# Design review of a minibinder against PilT

The target was the twitching motility protein PilT from Cyanophyceae.

Target sequence, possibly a single domain: MRIDEALVGVSRLFLDTAPVIYQVERIPHFMDVIDPIFDRLDRDITSVISPVTLAECLGAAIRLNLVTLEQTYLNLLDRKDVIFVETTLAIARETARIRFKYNFLQLADALQVATALQSGCEAFLTNNAQLKQVKELRMLVVKEMQV

Starting binder sequence: DMPFSTDALREALRSGDPARLDRARREIYRLIRVDGVSYSDARIVIFGVFKEVLGPQAKSPDDLYQMIRDFMAA

Predicted complex (target, then binder):
């Protein structure tokens, strides 16, 4: 799917963990897709991340005491085009609902989906193709996209 | 608990052999792109192997991270 077509009508984009890692750590294999998408976030799309996104991003940095990398991830919270959405009661209830409907989802994936839904995201950026089974959101899978 | 063998990466790093390093890199990218291995999980293991093998040589944690970035970017 072409990026410009995939993002039609998107004003809020939920960011799963992998795309954030690819952007921050500049993973070359994915940058031909990641760079154009994040350029839109600088202009006309607000992104949404969750405590799950952040916790998974920070894991390696904390384990290896990579203070600079850890701070780079935390600095995302200062960006004007990023909304950090904490896990509320409404999100927890939606998580349970999503897991009931899609019982193959791990808790973390269901939390991500529920956060995106409760935040009014039109699309969900991920590299987990299993999430395409979730019909409530426009699932954009990085490895299936092209310029 | 990694879907790819850390032995090949460890051996490539100890040897410094460009061909073995390239093979290890290609395998990591293949697992992420084709086999759907979560890079968020895989990089914890990759970073751990780098720390084990190259950590004694690294001047700092940031220096170790730069070695990882250089490997992934090659």

All structures and binding outcomes described here were computed predictions, not measurements.

## Helix 4 and the target's 24–30 and 64–66 stretches

Trial 1 made two replacements in binder helix 4, P61I/A73E. P61 had lain lightly against target L64, N65 and L66, and A73 had just reached target P28. On this prediction, the pair would make binding weaker. The variant had no reliable placement on the target, so its contacts could not explain the result, and neither replacement could be blamed alone. The starting design remained the running best.

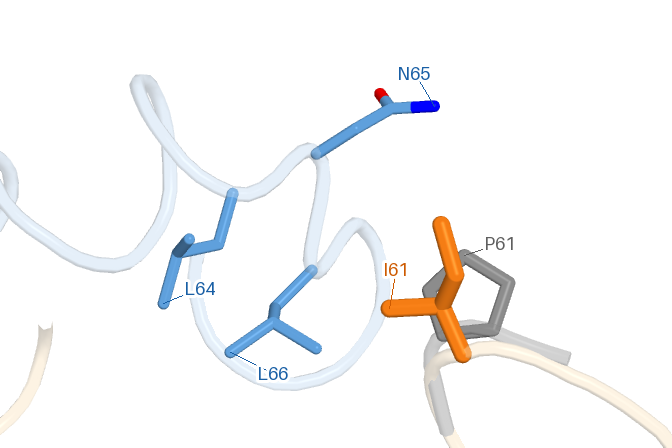
P61I is shown beside target L64, N65 and L66, with the old side chain in gray, the new one in orange and the target's residues in blue. In every panel, a dashed line is a polar contact in that particular model; some don't hold up in repeat predictions, and the text doesn't count them.

Trial 2 tested M72I, where the binder's methionine had grazed target P28. The replacement left an about equally good binder in the prediction and was not kept. Isoleucine grazed the same proline, which suggested that this peripheral contact was indifferent to the choice between a flexible and a branched hydrophobic side chain.

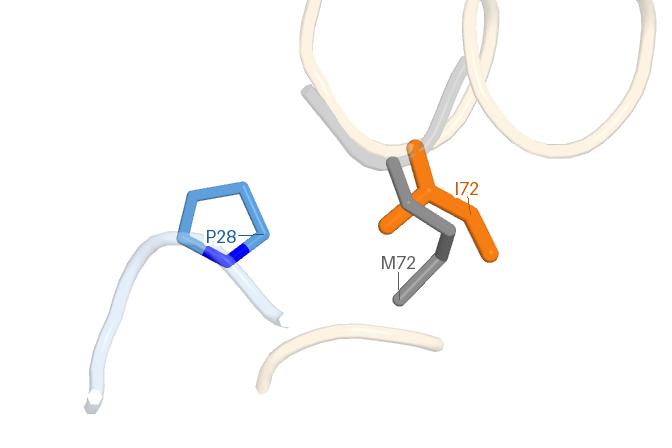
M72I is shown beside target P28.

Trial 3 introduced R69V at a binder arginine that had hydrogen-bonded to the backbone of target E25. Relative to the running best, it rendered the binder about equally potent in modelled binding, and it was set aside. Valine has no side-chain donor and made no consistent contact with the target. The arginine's bond was probably worth little, as is common for exposed hydrogen bonds that compete with water.

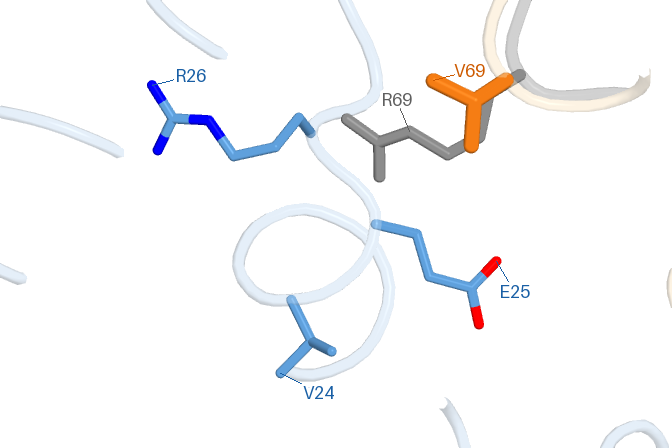
R69V is shown with target V24, E25 and R26.

## Polar side chains facing target H29, L64 and T68

In trial 4 the change was R33K in binder helix 2, where arginine had both rested on target H29 and hydrogen-bonded to it. The predicted outcome for binding was essentially no change, and arginine stayed. Lysine lay against target H29 and F30 without the hydrogen bond. Contact with these rings may have mattered more than the bond, or the added contact may have offset its loss.

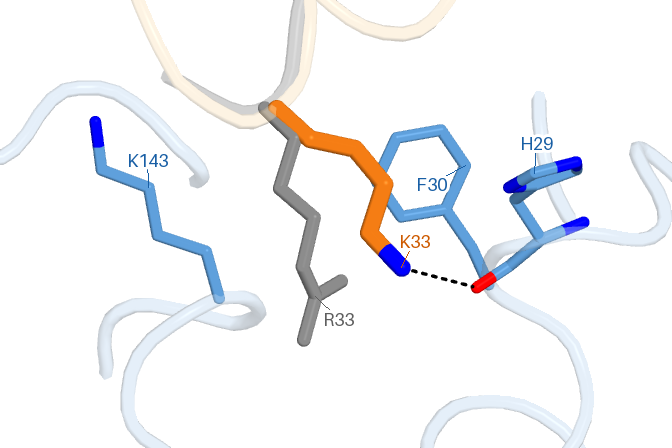
R33K is shown with target H29, F30 and K143.

Trial 5 made K51V in binder helix 3, where lysine had leaned on target L64. The replacement pushed predicted binding downward and was dropped. No dependable bound arrangement emerged, leaving the cause uncertain. Valine may have been too short to substitute for the lysine's long hydrocarbon stem, and its branching near the backbone is also less favorable in a helix.

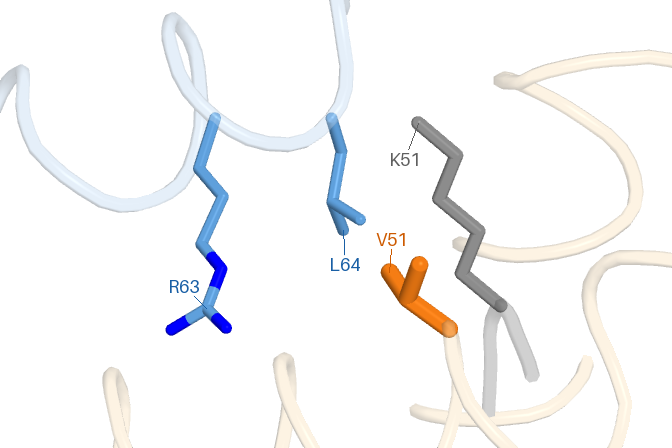
K51V is shown with target R63 and L64.

Trial 6 placed D62I in binder helix 4, where aspartate had formed a hydrogen bond with target T68. The modelled complex was likely looser than with the running best, so aspartate was retained. The variant could not be positioned with confidence. Isoleucine's side chain cannot accept a hydrogen bond, so the loss of a polar anchor was a plausible reason.

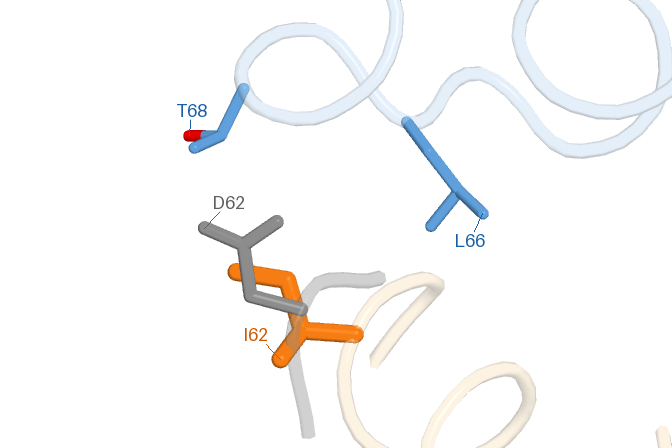
D62I is shown with target L66 and T68.

## Helices 2 and 3 against the target's 21–30 stretch and 56–64 helix

Trial 7 tested Y39W in binder helix 3, whose tyrosine had sat against target I21, Y22 and I27. On this prediction, Y39W would make binding stronger, and the variant became the running best. Tryptophan touched those same three residues only lightly. Elsewhere, binder Y29 gained contact with target P28, while binder F47 lost contact with target L66. A larger ring might suit this hydrophobic patch, but the contacts did not clearly explain the gain.

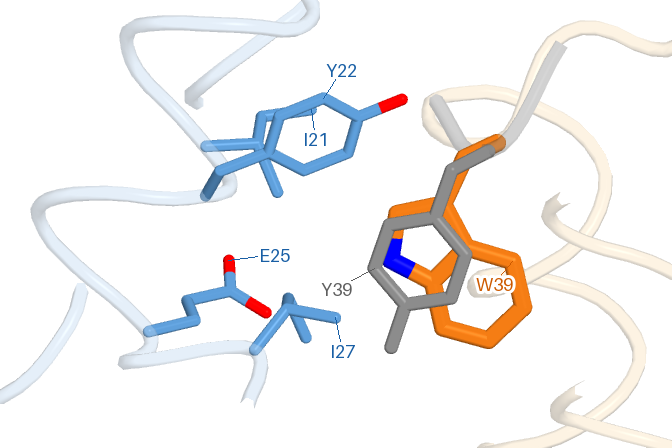
Y39W is shown with target I21, Y22, E25 and I27.

Trial 8 combined R33V/R43L. In the running best, binder R33 had rested on target H29. Binder R43 had lain against target I21, E25 and A60, with a salt bridge to E25 and a hydrogen bond to the backbone of target C57. The pair left a far stronger binder in the prediction, and both replacements were carried forward.

V33 kept the contact with target H29, and L43 settled against target L64. Binder W39 now sat firmly on target I21 and I27 and hydrogen-bonded to target E25. The salt bridge from binder D35 to target K143 disappeared, as did the contacts of binder S40 and I44 with target E56 and G59, respectively. One reading was that removing R43 spared the cost of burying a charge among hydrophobic residues and freed the glutamate for tryptophan. Neither replacement was tested alone, however, so the credit belonged to the pair.

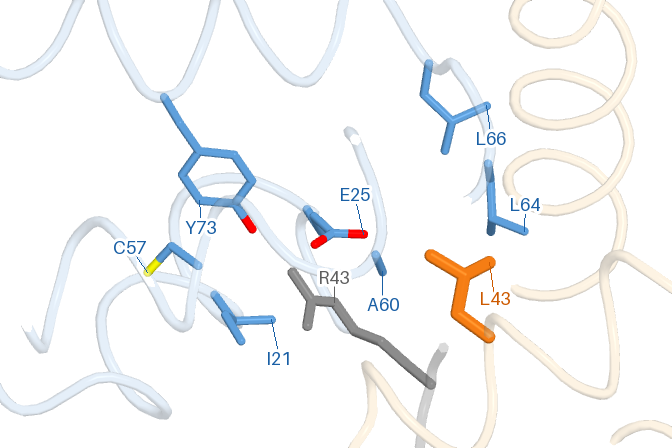
R43L is shown with target I21, E25, C57, A60, L64, L66 and Y73.

Trial 9 made Y29M in binder helix 2, where tyrosine had contacted target P28 and H29. Relative to the running best, it rendered the binder more potent in computed binding, and it was kept. Methionine lay against target I27 and H29. Its flexible, nonpolar chain may have fitted the isoleucine in this loop better than a rigid ring could.

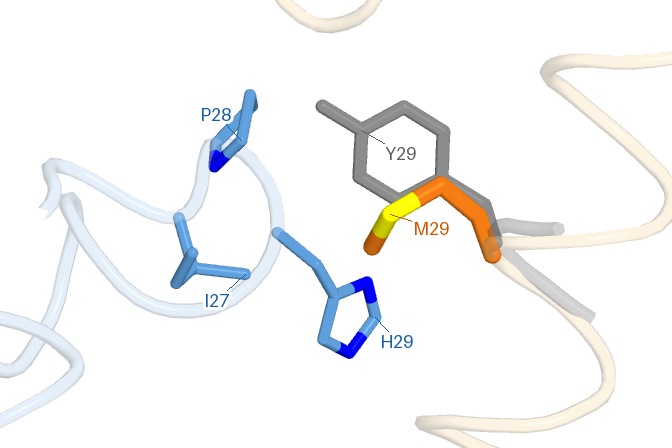
Y29M is shown with target I27, P28 and H29.

In trial 10 the change was S40A in binder helix 3, at a serine that had brushed target I21, E56 and A60. The computed outcome for binding was no appreciable change, and serine stayed. Alanine retained only a light touch on target A60, suggesting that the hydroxyl had contributed little.

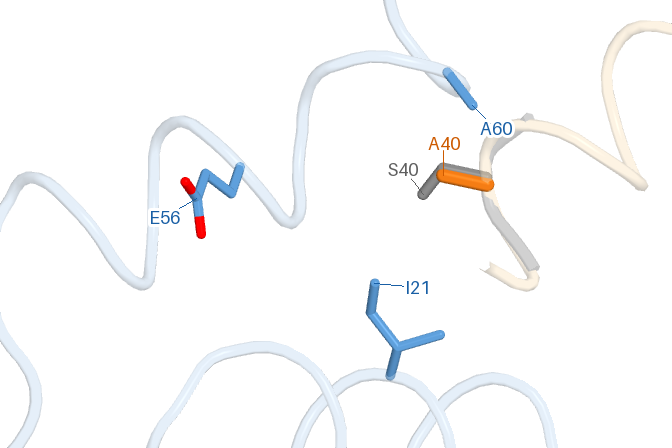
S40A is shown with target I21, E56 and A60.

Trial 11 introduced I32N in binder helix 2, where isoleucine had pressed against target F30. This pushed expected binding downward and was not adopted. Asparagine only skimmed target Y22, I27 and F30, and binder R69 came close to the like-charged target R26. A polar amide was probably a poor substitute for hydrocarbon against the phenyl ring, and repulsion between the arginines may have added to the cost.

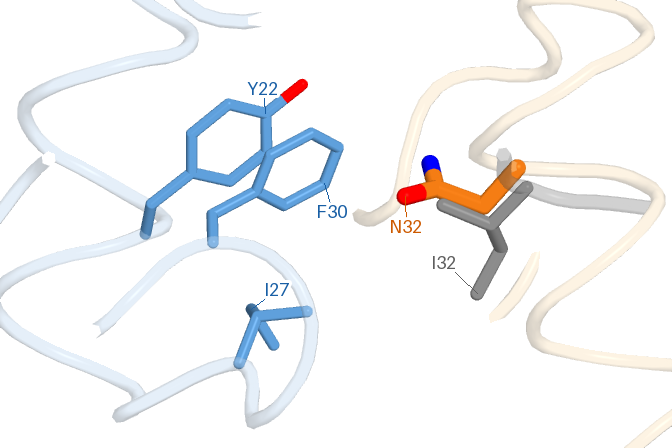
I32N is shown with target Y22, I27 and F30.

Trial 12 tested W39I. The binder's tryptophan had covered target I21 and I27 while hydrogen-bonding to target E25. The predicted complex was likely far looser than with the running best, and tryptophan was retained. Isoleucine instead contacted target A18, I21 and Y22. Binder I44 gained contact with target A60, but binder I32 lost its packing against target F30, as did binder Y65 against target E25. The smaller side chain offered neither a broad ring nor a hydrogen-bond donor, and the distant losses suggested that position 39 helped seat the whole binder.

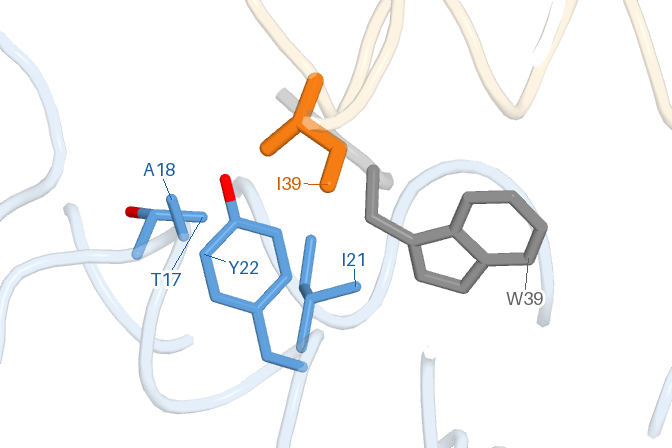
W39I is shown with target T17, A18, I21 and Y22, with the old binder laid onto the new pose.

## Contacts around the target's 26–27 and 65–66 loops

Trial 13 made Y65Q in binder helix 4. The tyrosine had hydrogen-bonded to target E25 and lain against target E25, L66 and L69, linking two separate stretches of the target chain. On this prediction, Y65Q would make binding weaker, so it was discarded. Glutamine kept only the contact with target L66. Binder R69 came to rest on target E25, while binder P61 lost contact with target N65. Although glutamine can form hydrogen bonds, it apparently lacked the reach and nonpolar surface to serve the glutamate and both leucines together.

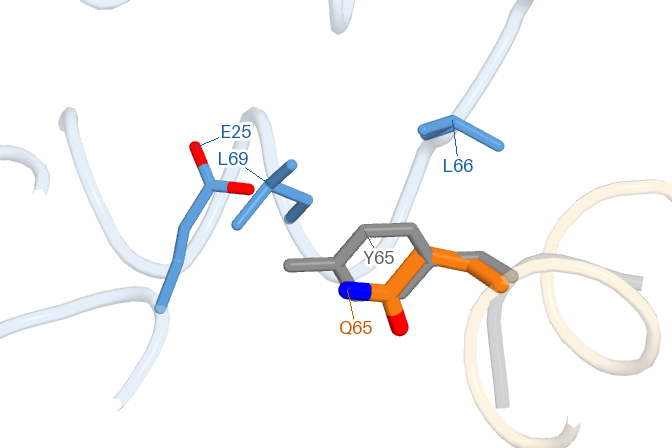
Y65Q is shown with target E25, L66 and L69.

Trial 14 combined V33N/P61D. Binder V33 had contacted target H29 and F30, and binder P61 had rested on target N65. The pair left a weaker binder in the prediction and was not kept. N33 touched target H29 and hydrogen-bonded to it, but no longer lay against target F30. D61 only grazed target L64, N65 and L66, and neighboring binder D62 lost its packing against target T68. Reduced nonpolar contact at position 33 or a disturbance around D62 could have been responsible, and the trial did not separate them.

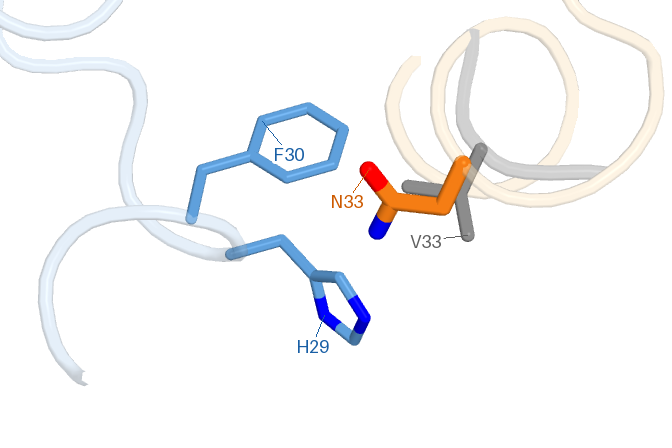
V33N is shown with target H29 and F30.

Trial 15 tested V33I, adding one carbon to the binder valine that had touched target H29 and F30. Relative to the running best, it rendered the binder about equally potent in predicted binding, and valine stayed. Isoleucine lay against target H29 alone, so the extra bulk seemed tolerated without being useful.

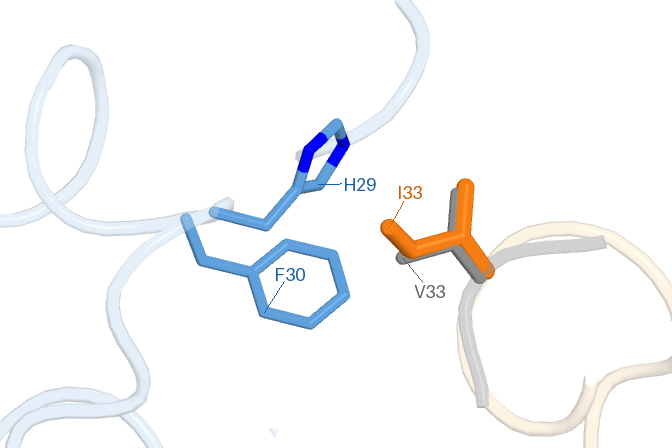
V33I is shown with target H29 and F30.

In trial 16 the change was L43M/R69L. Binder L43 had sat against target L64, and binder R69 had lightly touched target V24, E25 and R26. The modelled outcome for binding was a decline, and the pair was dropped. M43 made only glancing contact with target L64, as did binder L69 with target E25, and binder Y65 lost its packing against that glutamate. The earlier tolerance of R69V made a poorer fit at position 43 the likelier cause, although that trial had used a different replacement in a different background.

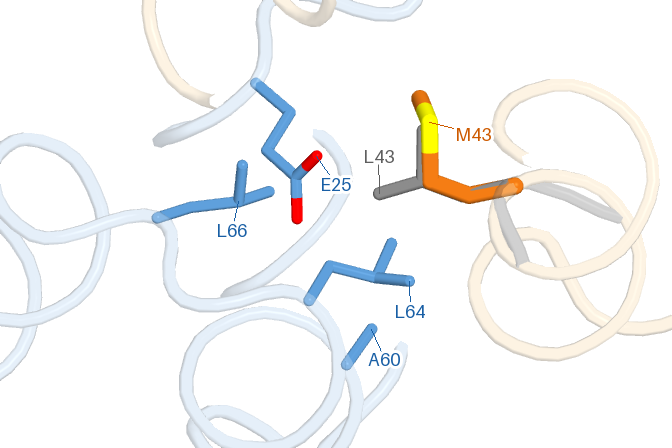
L43M is shown with target E25, A60, L64 and L66.

Trial 17 combined T6A/P61N. T6, in binder helix 1, had made no lasting contact with the target, while binder P61 had rested on target N65. The pair moved predicted binding essentially nowhere, and the running best stood. A6 likewise had no lasting contact, and N61 hydrogen-bonded to the backbone of target L64. Binder I44 gained contacts with target A60 and L64, and binder D62 with target V67. Proline therefore seemed replaceable at position 61, though the added contacts brought no evident benefit.

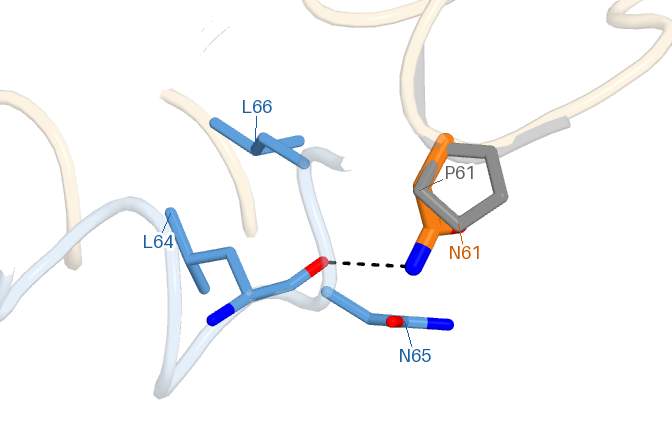
P61N is shown with target L64, N65 and L66.

## The whole interface

The best design overall was the running best from trial 9, carrying Y29M/R33V/Y39W/R43L. It was predicted to bind far better than the starting design, and its interface was modelled with confidence.

Final binder sequence: DMPFSTDALREALRSGDPARLDRARREIMRLIVVDGVSWSDALIVIFGVFKEVLGPQAKSPDDLYQMIRDFMAA

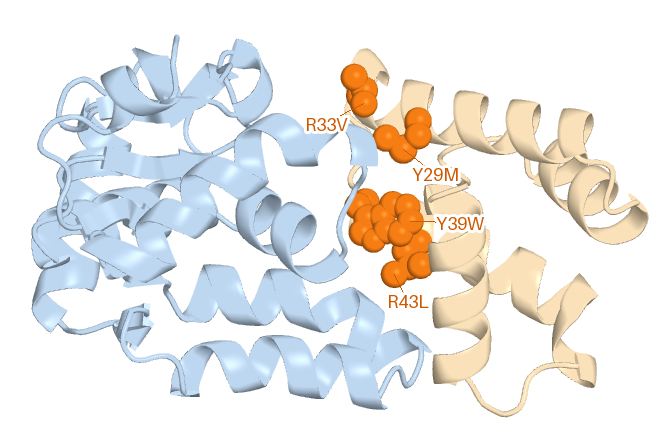
The whole final complex is shown with the target in pale blue, the binder in pale orange and the side chains that differ from the start as orange spheres.

The predictions favored a mostly hydrophobic binder face with a few well-placed hydrogen bonds. At its center, binder W39 and Y65 each offered target E25 a hydrogen bond while laying an aromatic ring on nonpolar residues: target I21 and I27 for W39, and target L66 and L69 for Y65. Binder D62 supplied a polar anchor, bonding to target T68 and to the backbone of target V67 and T68.

Around these, the favored side chains were nonpolar. Binder M29, I32 and V33 together covered target I27, H29 and F30, with isoleucine serving about as well at position 33. Binder L43, I44 and F47 covered target R63, L64 and L66, although I44 and F47 were never varied. Binder positions 40, 69 and 72 tolerated the single replacements tried without gaining from them.

The predictions argued most strongly against trading the ring at binder position 39 for isoleucine. They also disfavored an amide at 32 or 65, isoleucine at 62 and valine at 51. The pairs P61I/A73E, V33N/P61D and L43M/R69L fared worse as well, without isolating a culprit. Salt bridges did not need preserving for their own sake, since the large predicted gain came with replacing the arginines at binder positions 33 and 43 by compact hydrophobic side chains.